The target is a bacterial tautomerase family protein.

Target sequence: MAQIVVYGVDAVLRKRVGALSDAIHSAAIEALGLPGDKRFHRFVPLERELFLAPPDRSDDYTIVEVSLFAGRSADVKKRFLRLLSERVSALGIAPADLEVTLTETPRENWLIRGLPADELTLPYRVALS

Starting binder: GPFEDLAKTPEEALNELDAFVLDQLAALDGTTTRAAKEERLRMFMARKEAIRRRFGDEPEEDLQAAEAVLRKAFFG

The two are predicted to dock like this:
């Protein structure tokens, strides 16, 4: 499970919602193994005066905040970040204009369909926890 | 798949597989089509085969248990 929020400049971001959502989702499928048939994306267009950035950022400046289940290695998460960067760059957004954060949350700290997410499955590993 | 090239031990690979399985089940509900369940299972089988190819028999019991959980959840 991943919950994703994207921030950008109003008119610029609105023109790219579909393309950005597809770039994020395809990278998440390939690198993280997220289910291809469901995505949880929110786009927050901001007026320029409400979206402050250093002067070396353009109007293409885009922030992606990703909340995901904990448990993946640093190498897998870095692969996701690199793949996302490649696919967003293919949309014409320079690497300097994309910033991404990953926030890992333990499964027991997620509420999904009325349950803590650690209660959605039974343990199946034989190894002692 | 590229995920098997990153895991260094059978335990790391199984931890990644556990996260994968949880993602498939957390996004499983009454709107999930049979075609979507079949695609999710194909993704799992590719990961299972990649782990088996790299680490042999050591993870086999856990691989079979993970598969059984997904098949039961998807198809009864």
């Amino acid at each position: 499970m991943a919950q994703i929020v994207v921030y950008g400049v109003d008119a610029v971001l609105r023109k790219r919602v579909g393309a950005l959502s597809d770039a994020i989702h395809s990278a998440a499928i390939e690198a993280l193994g997220l289910p291809g048939d469901k995505r949880f994306h929110r786009f927050v267009p901001l007026e320029r005066e409400l979206f402050l950035a250093p002067p070396d950022r353009s109007d293409d400046y885009t922030i992606v905040e990703v909340s995901l289940f904990a448990g993946r290695s640093a190498d897998v998460k870095k692969r996701f970040l690199r793949l996302l960067s490649e696919r967003v760059s293919a949309l014409g957004i320079a690497p300097a204009d994309l910033e991404v954060t990953l926030t890992e949350t333990p499964r027991e700290n997620w509420l999904i369909r009325g349950l803590p997410a650690d209660e959605l499955t039974l343990p199946y590993r034989v190894a002692l926890s | 798949g590229p995920f098997e090239d990153l895991a260094k031990t059978p335990e790391e690979a199984l931890n990644e597989l556990d996260a994968f399985v949880l993602d498939q089940l957390a996004a499983l509900d009454g709107t999930t089509t049979r075609a979507a369940k079949e695609e999710r299972l194909r993704m799992f089988m590719a990961r299972k085969e990649a782990i088996r190819r790299r680490f042999g028999d050591e993870p086999e019991e856990d691989l079979q248990a993970a598969e059984a959980v997904l098949r039961k959840a998807f198809f009864g």

Every structure and every change in binding we discuss is a computed prediction, and none has been measured.

We begin with A26L, in the binder's second helix, a mutation that is expected to hurt. The alanine rests against target M1 and F69, and its backbone hydrogen-bonds to target R113. Leucine keeps F69 and that bond, but trades M1 for target L120. Nearby, binder L25 and L28 lose their backbone hydrogen bonds to R113, and binder L22 loses touch with F69. The larger side chain probably pushes this end of the helix out of place. The starting design remains our best so far, the incumbent.

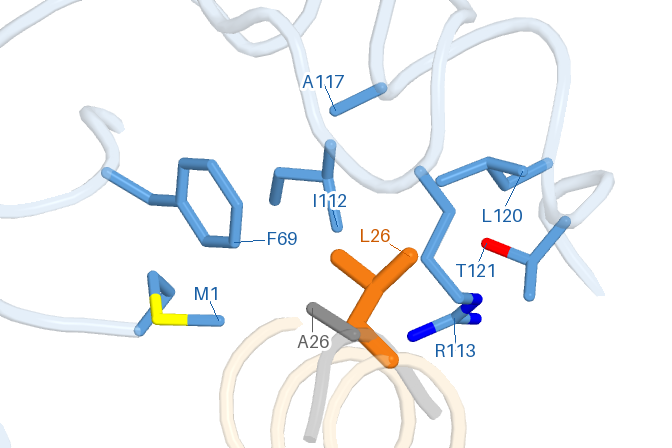
A26L is shown with the old side chain in gray, the new one in orange, and target residues including M1, F69, R113 and L120 in blue. The close-ups each come from a single predicted structure, whose polar contacts are dashed; the text goes by what most predictions agree on, which may be fewer bonds.

With E61V, in the fourth helix, predicted binding is essentially unchanged. The glutamate only grazes target V126, whereas valine settles against it, and binder E58 and D62 pick up target L128 and A127, respectively. These contacts lie at the target's tail, which may be too mobile to reward them. We keep the glutamate.

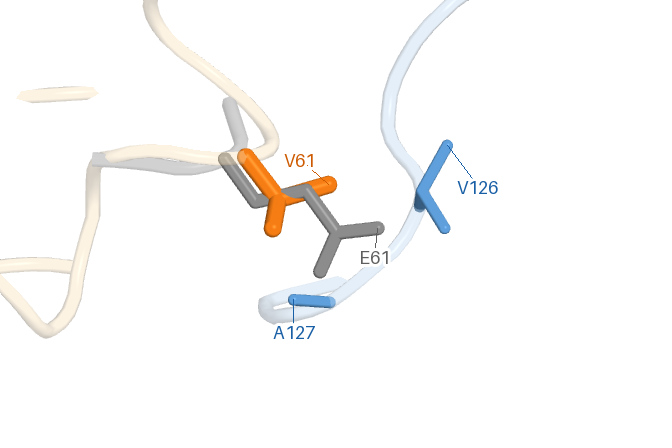
E61V is shown beside target V126 and A127.

Back in the second helix, L25S has a neutral predicted effect. Serine gives up the leucine's contact with target T121 but preserves the hydrogen bond to target R113, which comes from the binder's backbone. That suggests the main chain matters more here than the side chain. The incumbent stands.

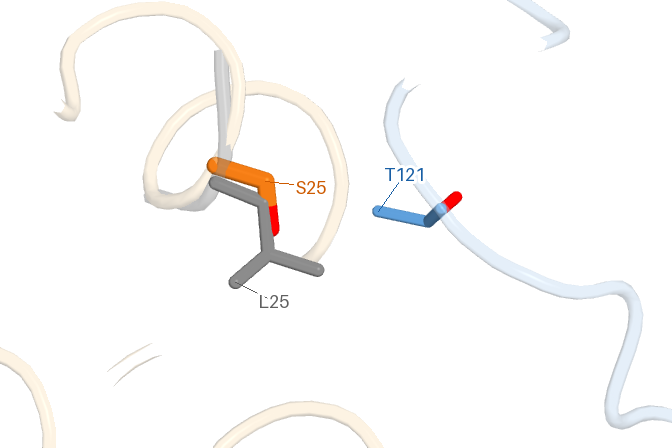
L25S is shown next to target T121.

The D23F mutant is expected neither to help nor to hurt. The aspartate forms a salt bridge with target R72, hydrogen-bonds to the backbone of target M1 and touches target L34. Phenylalanine instead lies among target M1, L32, L34 and F69, while binder E16 takes up a salt bridge with R72 and some contacts elsewhere drop away. New hydrophobic packing may roughly repay the lost polar bonds. We stay with aspartate.

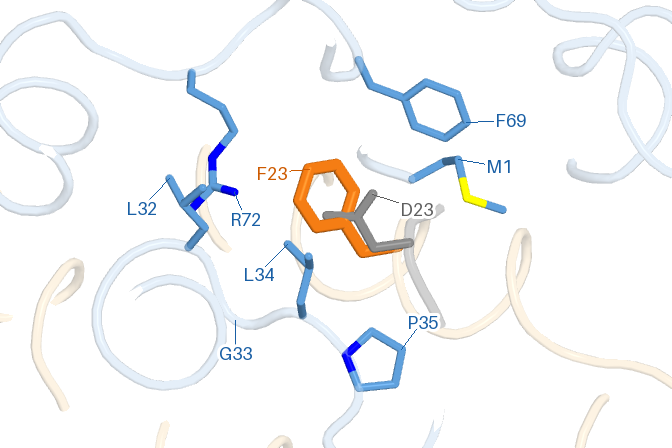
D23F is shown among target M1, L32, L34, F69 and R72.

Now take M43R, in the third helix, which is predicted to stabilize the complex. Methionine simply leans on target G33. Arginine hydrogen-bonds to the backbone of target I29 and L34, where a helix gives way to a loop. Carbonyl oxygens at the end of a helix often lack partners, so a long, positively charged donor is a plausible match. Although binder L22 slips off target F69, this mutant becomes the incumbent.

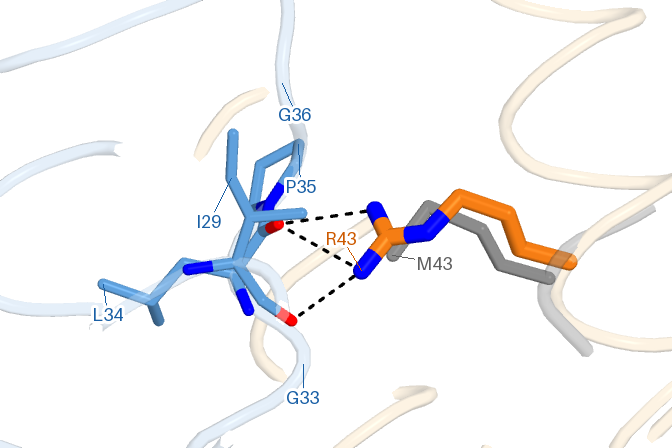
M43R is shown with target I29, G33 and L34.

At the same position, R43F brings a predicted loss. The hydrogen bonds to target I29 and L34 disappear, and the ring finds no lasting contact to replace them. With methionine and phenylalanine both behind arginine, we can infer that this site rewards hydrogen bonding to the target's backbone more than hydrophobic bulk. R43 is carried forward.

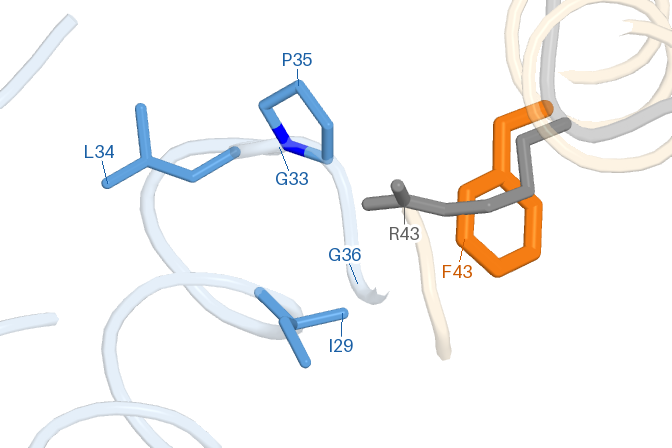
R43F is shown with target I29 and the loop from G33 to G36.

For A27F, at the end of the second helix, the predicted effect is negative. Alanine only brushes target P35, K38 and R113, while phenylalanine presses against target M1, P35, K38 and F40. The added packing does not explain a loss. One clue is that binder A26 loses its contact with M1, so the ring may crowd a neighbor that already fits. The alanine stays.

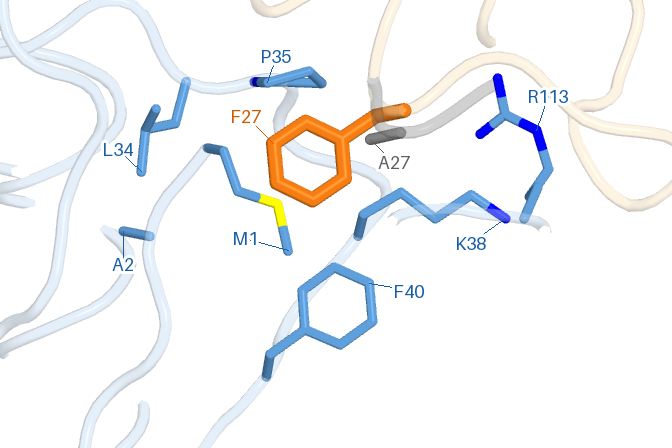
A27F is shown among target M1, P35, K38 and F40.

Shortening a side chain in the same helix with Q24N makes no appreciable difference to predicted binding. Asparagine, like glutamine, hydrogen-bonds to the backbone of target G33 and sits against target P35. Binder L25 loses its backbone bond to target R113, while binder E11 gains a salt bridge with target R125. Either amide seems able to do the local job, and the incumbent is retained.

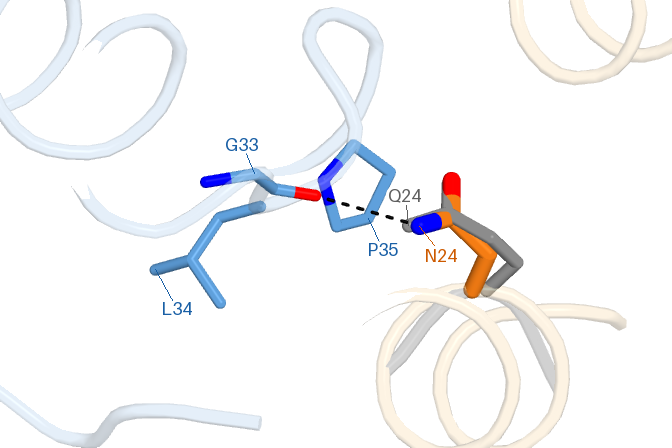
Q24N is shown beside target G33, L34 and P35.

Next comes L22S, which yields neither a predicted gain nor a loss. In the incumbent, this second-helix leucine lies against target R107. Serine hydrogen-bonds to that arginine and also touches target F69. An arginine offers both a greasy stem and a polar tip, which may be why such different partners serve equally well. We keep the leucine.

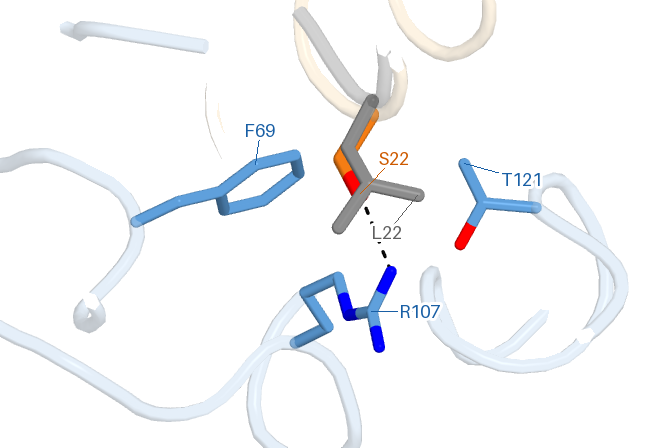
L22S is shown with target F69, R107 and T121.

The L25E mutant leaves the predicted stability of the complex about where it was. Glutamate preserves both the contact with target T121 and the backbone hydrogen bond to target R113. Leucine, serine and glutamate have now performed alike, supporting the idea that this position contributes mainly through its backbone. The mutation is not adopted.

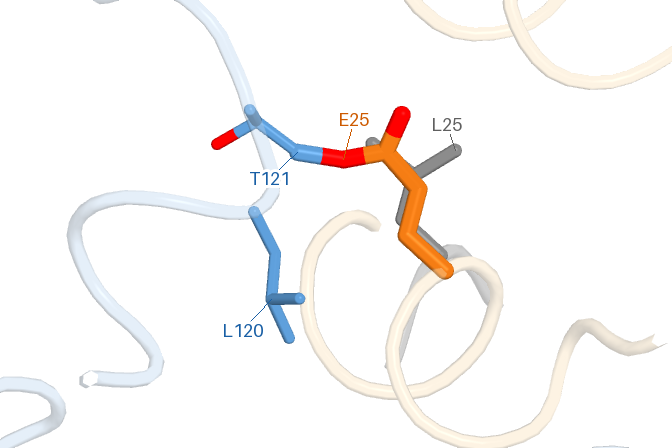
L25E is shown next to target L120 and T121.

We return to A26L, now with R43 present, and it is predicted to destabilize the complex severely. Leucine again leaves target M1, keeps target F69 and its backbone bond to target R113, and this time reaches both L120 and T121 on the target. Farther along the helix, binder A19 loses target R72 and binder L14 loses target R125. The disruption differs between the two backgrounds, but both suggest that leucine is too large to let the helix seat properly. Alanine remains.

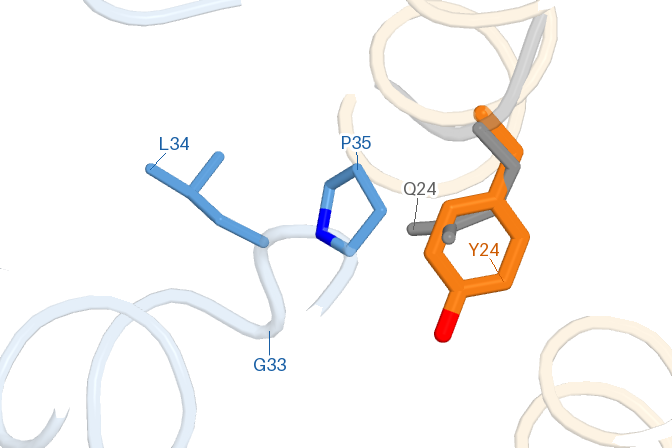
A26L is shown among target F69, R113, L120 and T121.

The same substitution earlier in that helix, A19L, gives a predicted gain. Alanine touches target R72, and leucine extends that contact to target G71. Binder D18 also gains a salt bridge with target R107, and binder L22 regains target F69, although binder L14 lets go of target R125 and binder E16 of target V76. Glycine leaves its backbone accessible, so leucine probably fills available space over this loop. This mutant, carrying A19L/M43R, is the new incumbent.

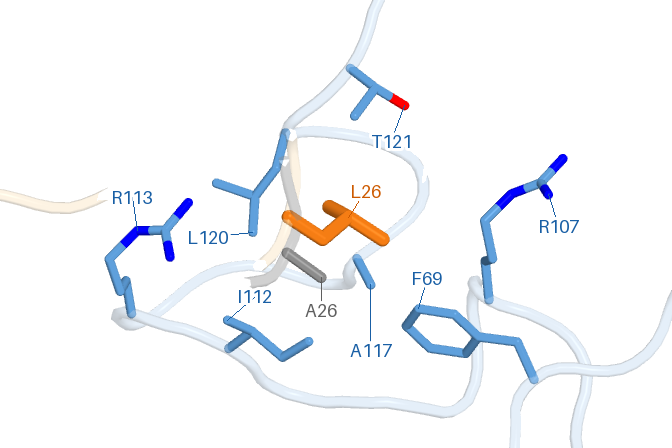

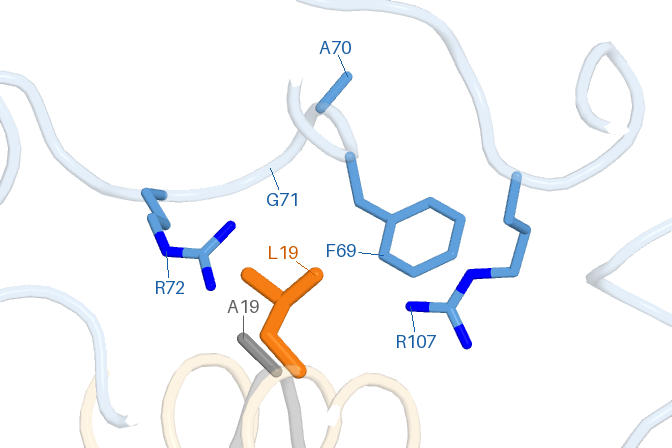

A19L is shown with target F69, G71, R72 and R107.

In the third helix, A36V is expected to hurt. Both alanine and valine touch target D37, and the only other change is a new contact between binder A27 and target P35, so the contacts do not account for the result. Valine's branched side chain is generally less comfortable in a helix, which is one possible cause. The incumbent keeps its alanine.

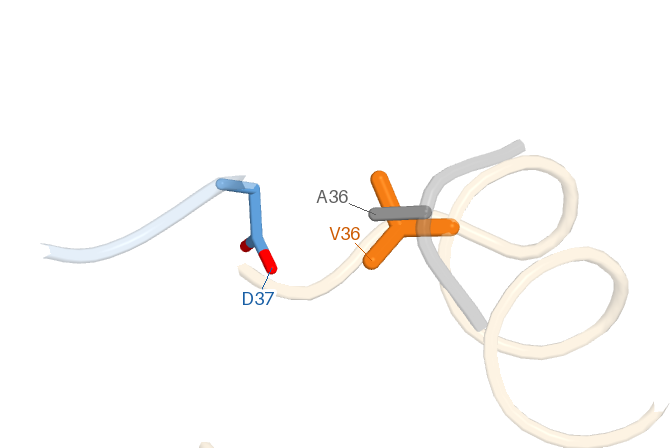
A36V is shown beside target D37.

One turn along, R40K is predicted to leave binding much the same. Lysine maintains the salt bridge with target D37 but loses the arginine's contact with target P35. Meanwhile, binder T32 and the backbone of binder A27 gain hydrogen bonds to target K38. The shared positive charge is probably what makes the two interchangeable, and we continue with arginine.

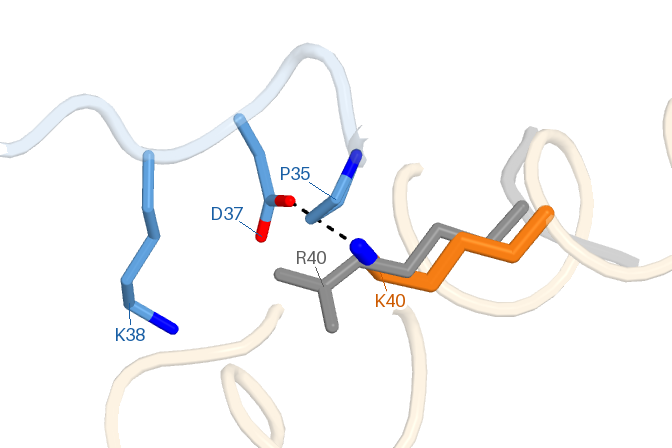
R40K is shown with target P35, D37 and K38.

For T31S, in the loop between the second and third helices, the predicted effect is negligible. Threonine and serine each hydrogen-bond to target K38. Both carry a hydroxyl, and threonine's extra methyl group appears to add little. The incumbent is unchanged.

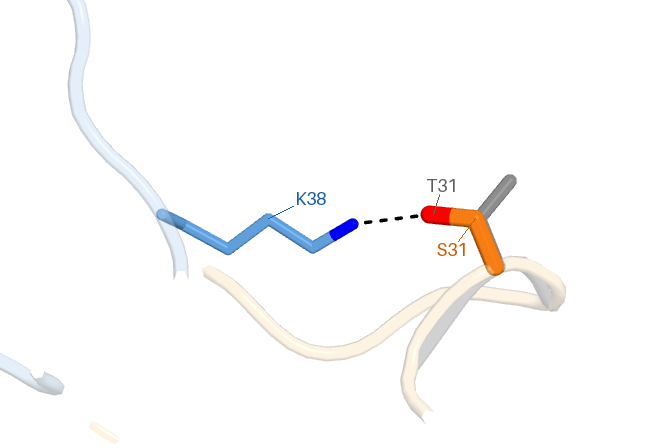
T31S is shown next to target K38.

The best design overall is therefore A19L/M43R, with a large predicted gain over the start and a confidently modelled interface.

Final binder: GPFEDLAKTPEEALNELDLFVLDQLAALDGTTTRAAKEERLRRFMARKEAIRRRFGDEPEEDLQAAEAVLRKAFFG

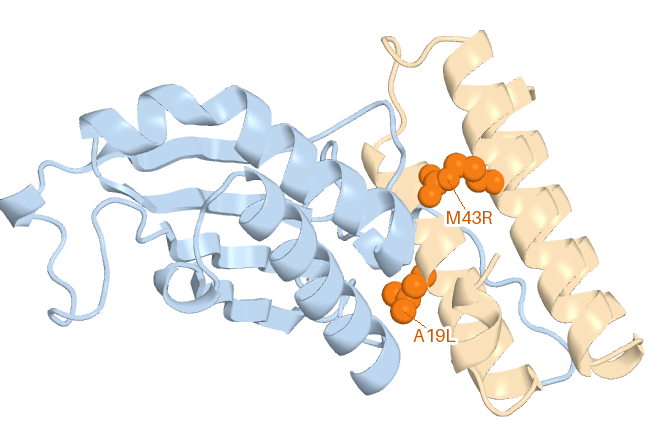
The whole final complex is shown with the target in pale blue, the binder in pale orange, and the A19L/M43R side chains as orange spheres.

So what does this target want from a binder? The predictions favor an interface centered on the binder's second helix, with a hydrophobic side chain such as leucine at position 19 to cover target G71 and R72. At position 24 they favor an amide that can hydrogen-bond to the backbone of target G33. Positions 26 and 27 do best small, as alanines, in the stretch where the binder's backbone engages target R113. Position 23 accepts either an aspartate paired with target R72 or a phenylalanine against the neighboring hydrophobic residues.

On the third helix, the predictions favor arginine at 43 to reach the backbone of target I29 and L34, with a positive charge at 40 and alanine at 36, both facing target D37. In the binder's loop, either small hydroxyl residue at 31 serves target K38. Binder positions 22, 25 and 61 tolerate the alternatives tried, with no predicted benefit.

What the predictions discourage is leucine at 26, valine at 36, and the aromatic rings tried at 24, 27 and 43. Touching more of the target is not enough in these models: a larger side chain is expected to help where it seems to have room, or where it gives the target's backbone a hydrogen-bonding partner.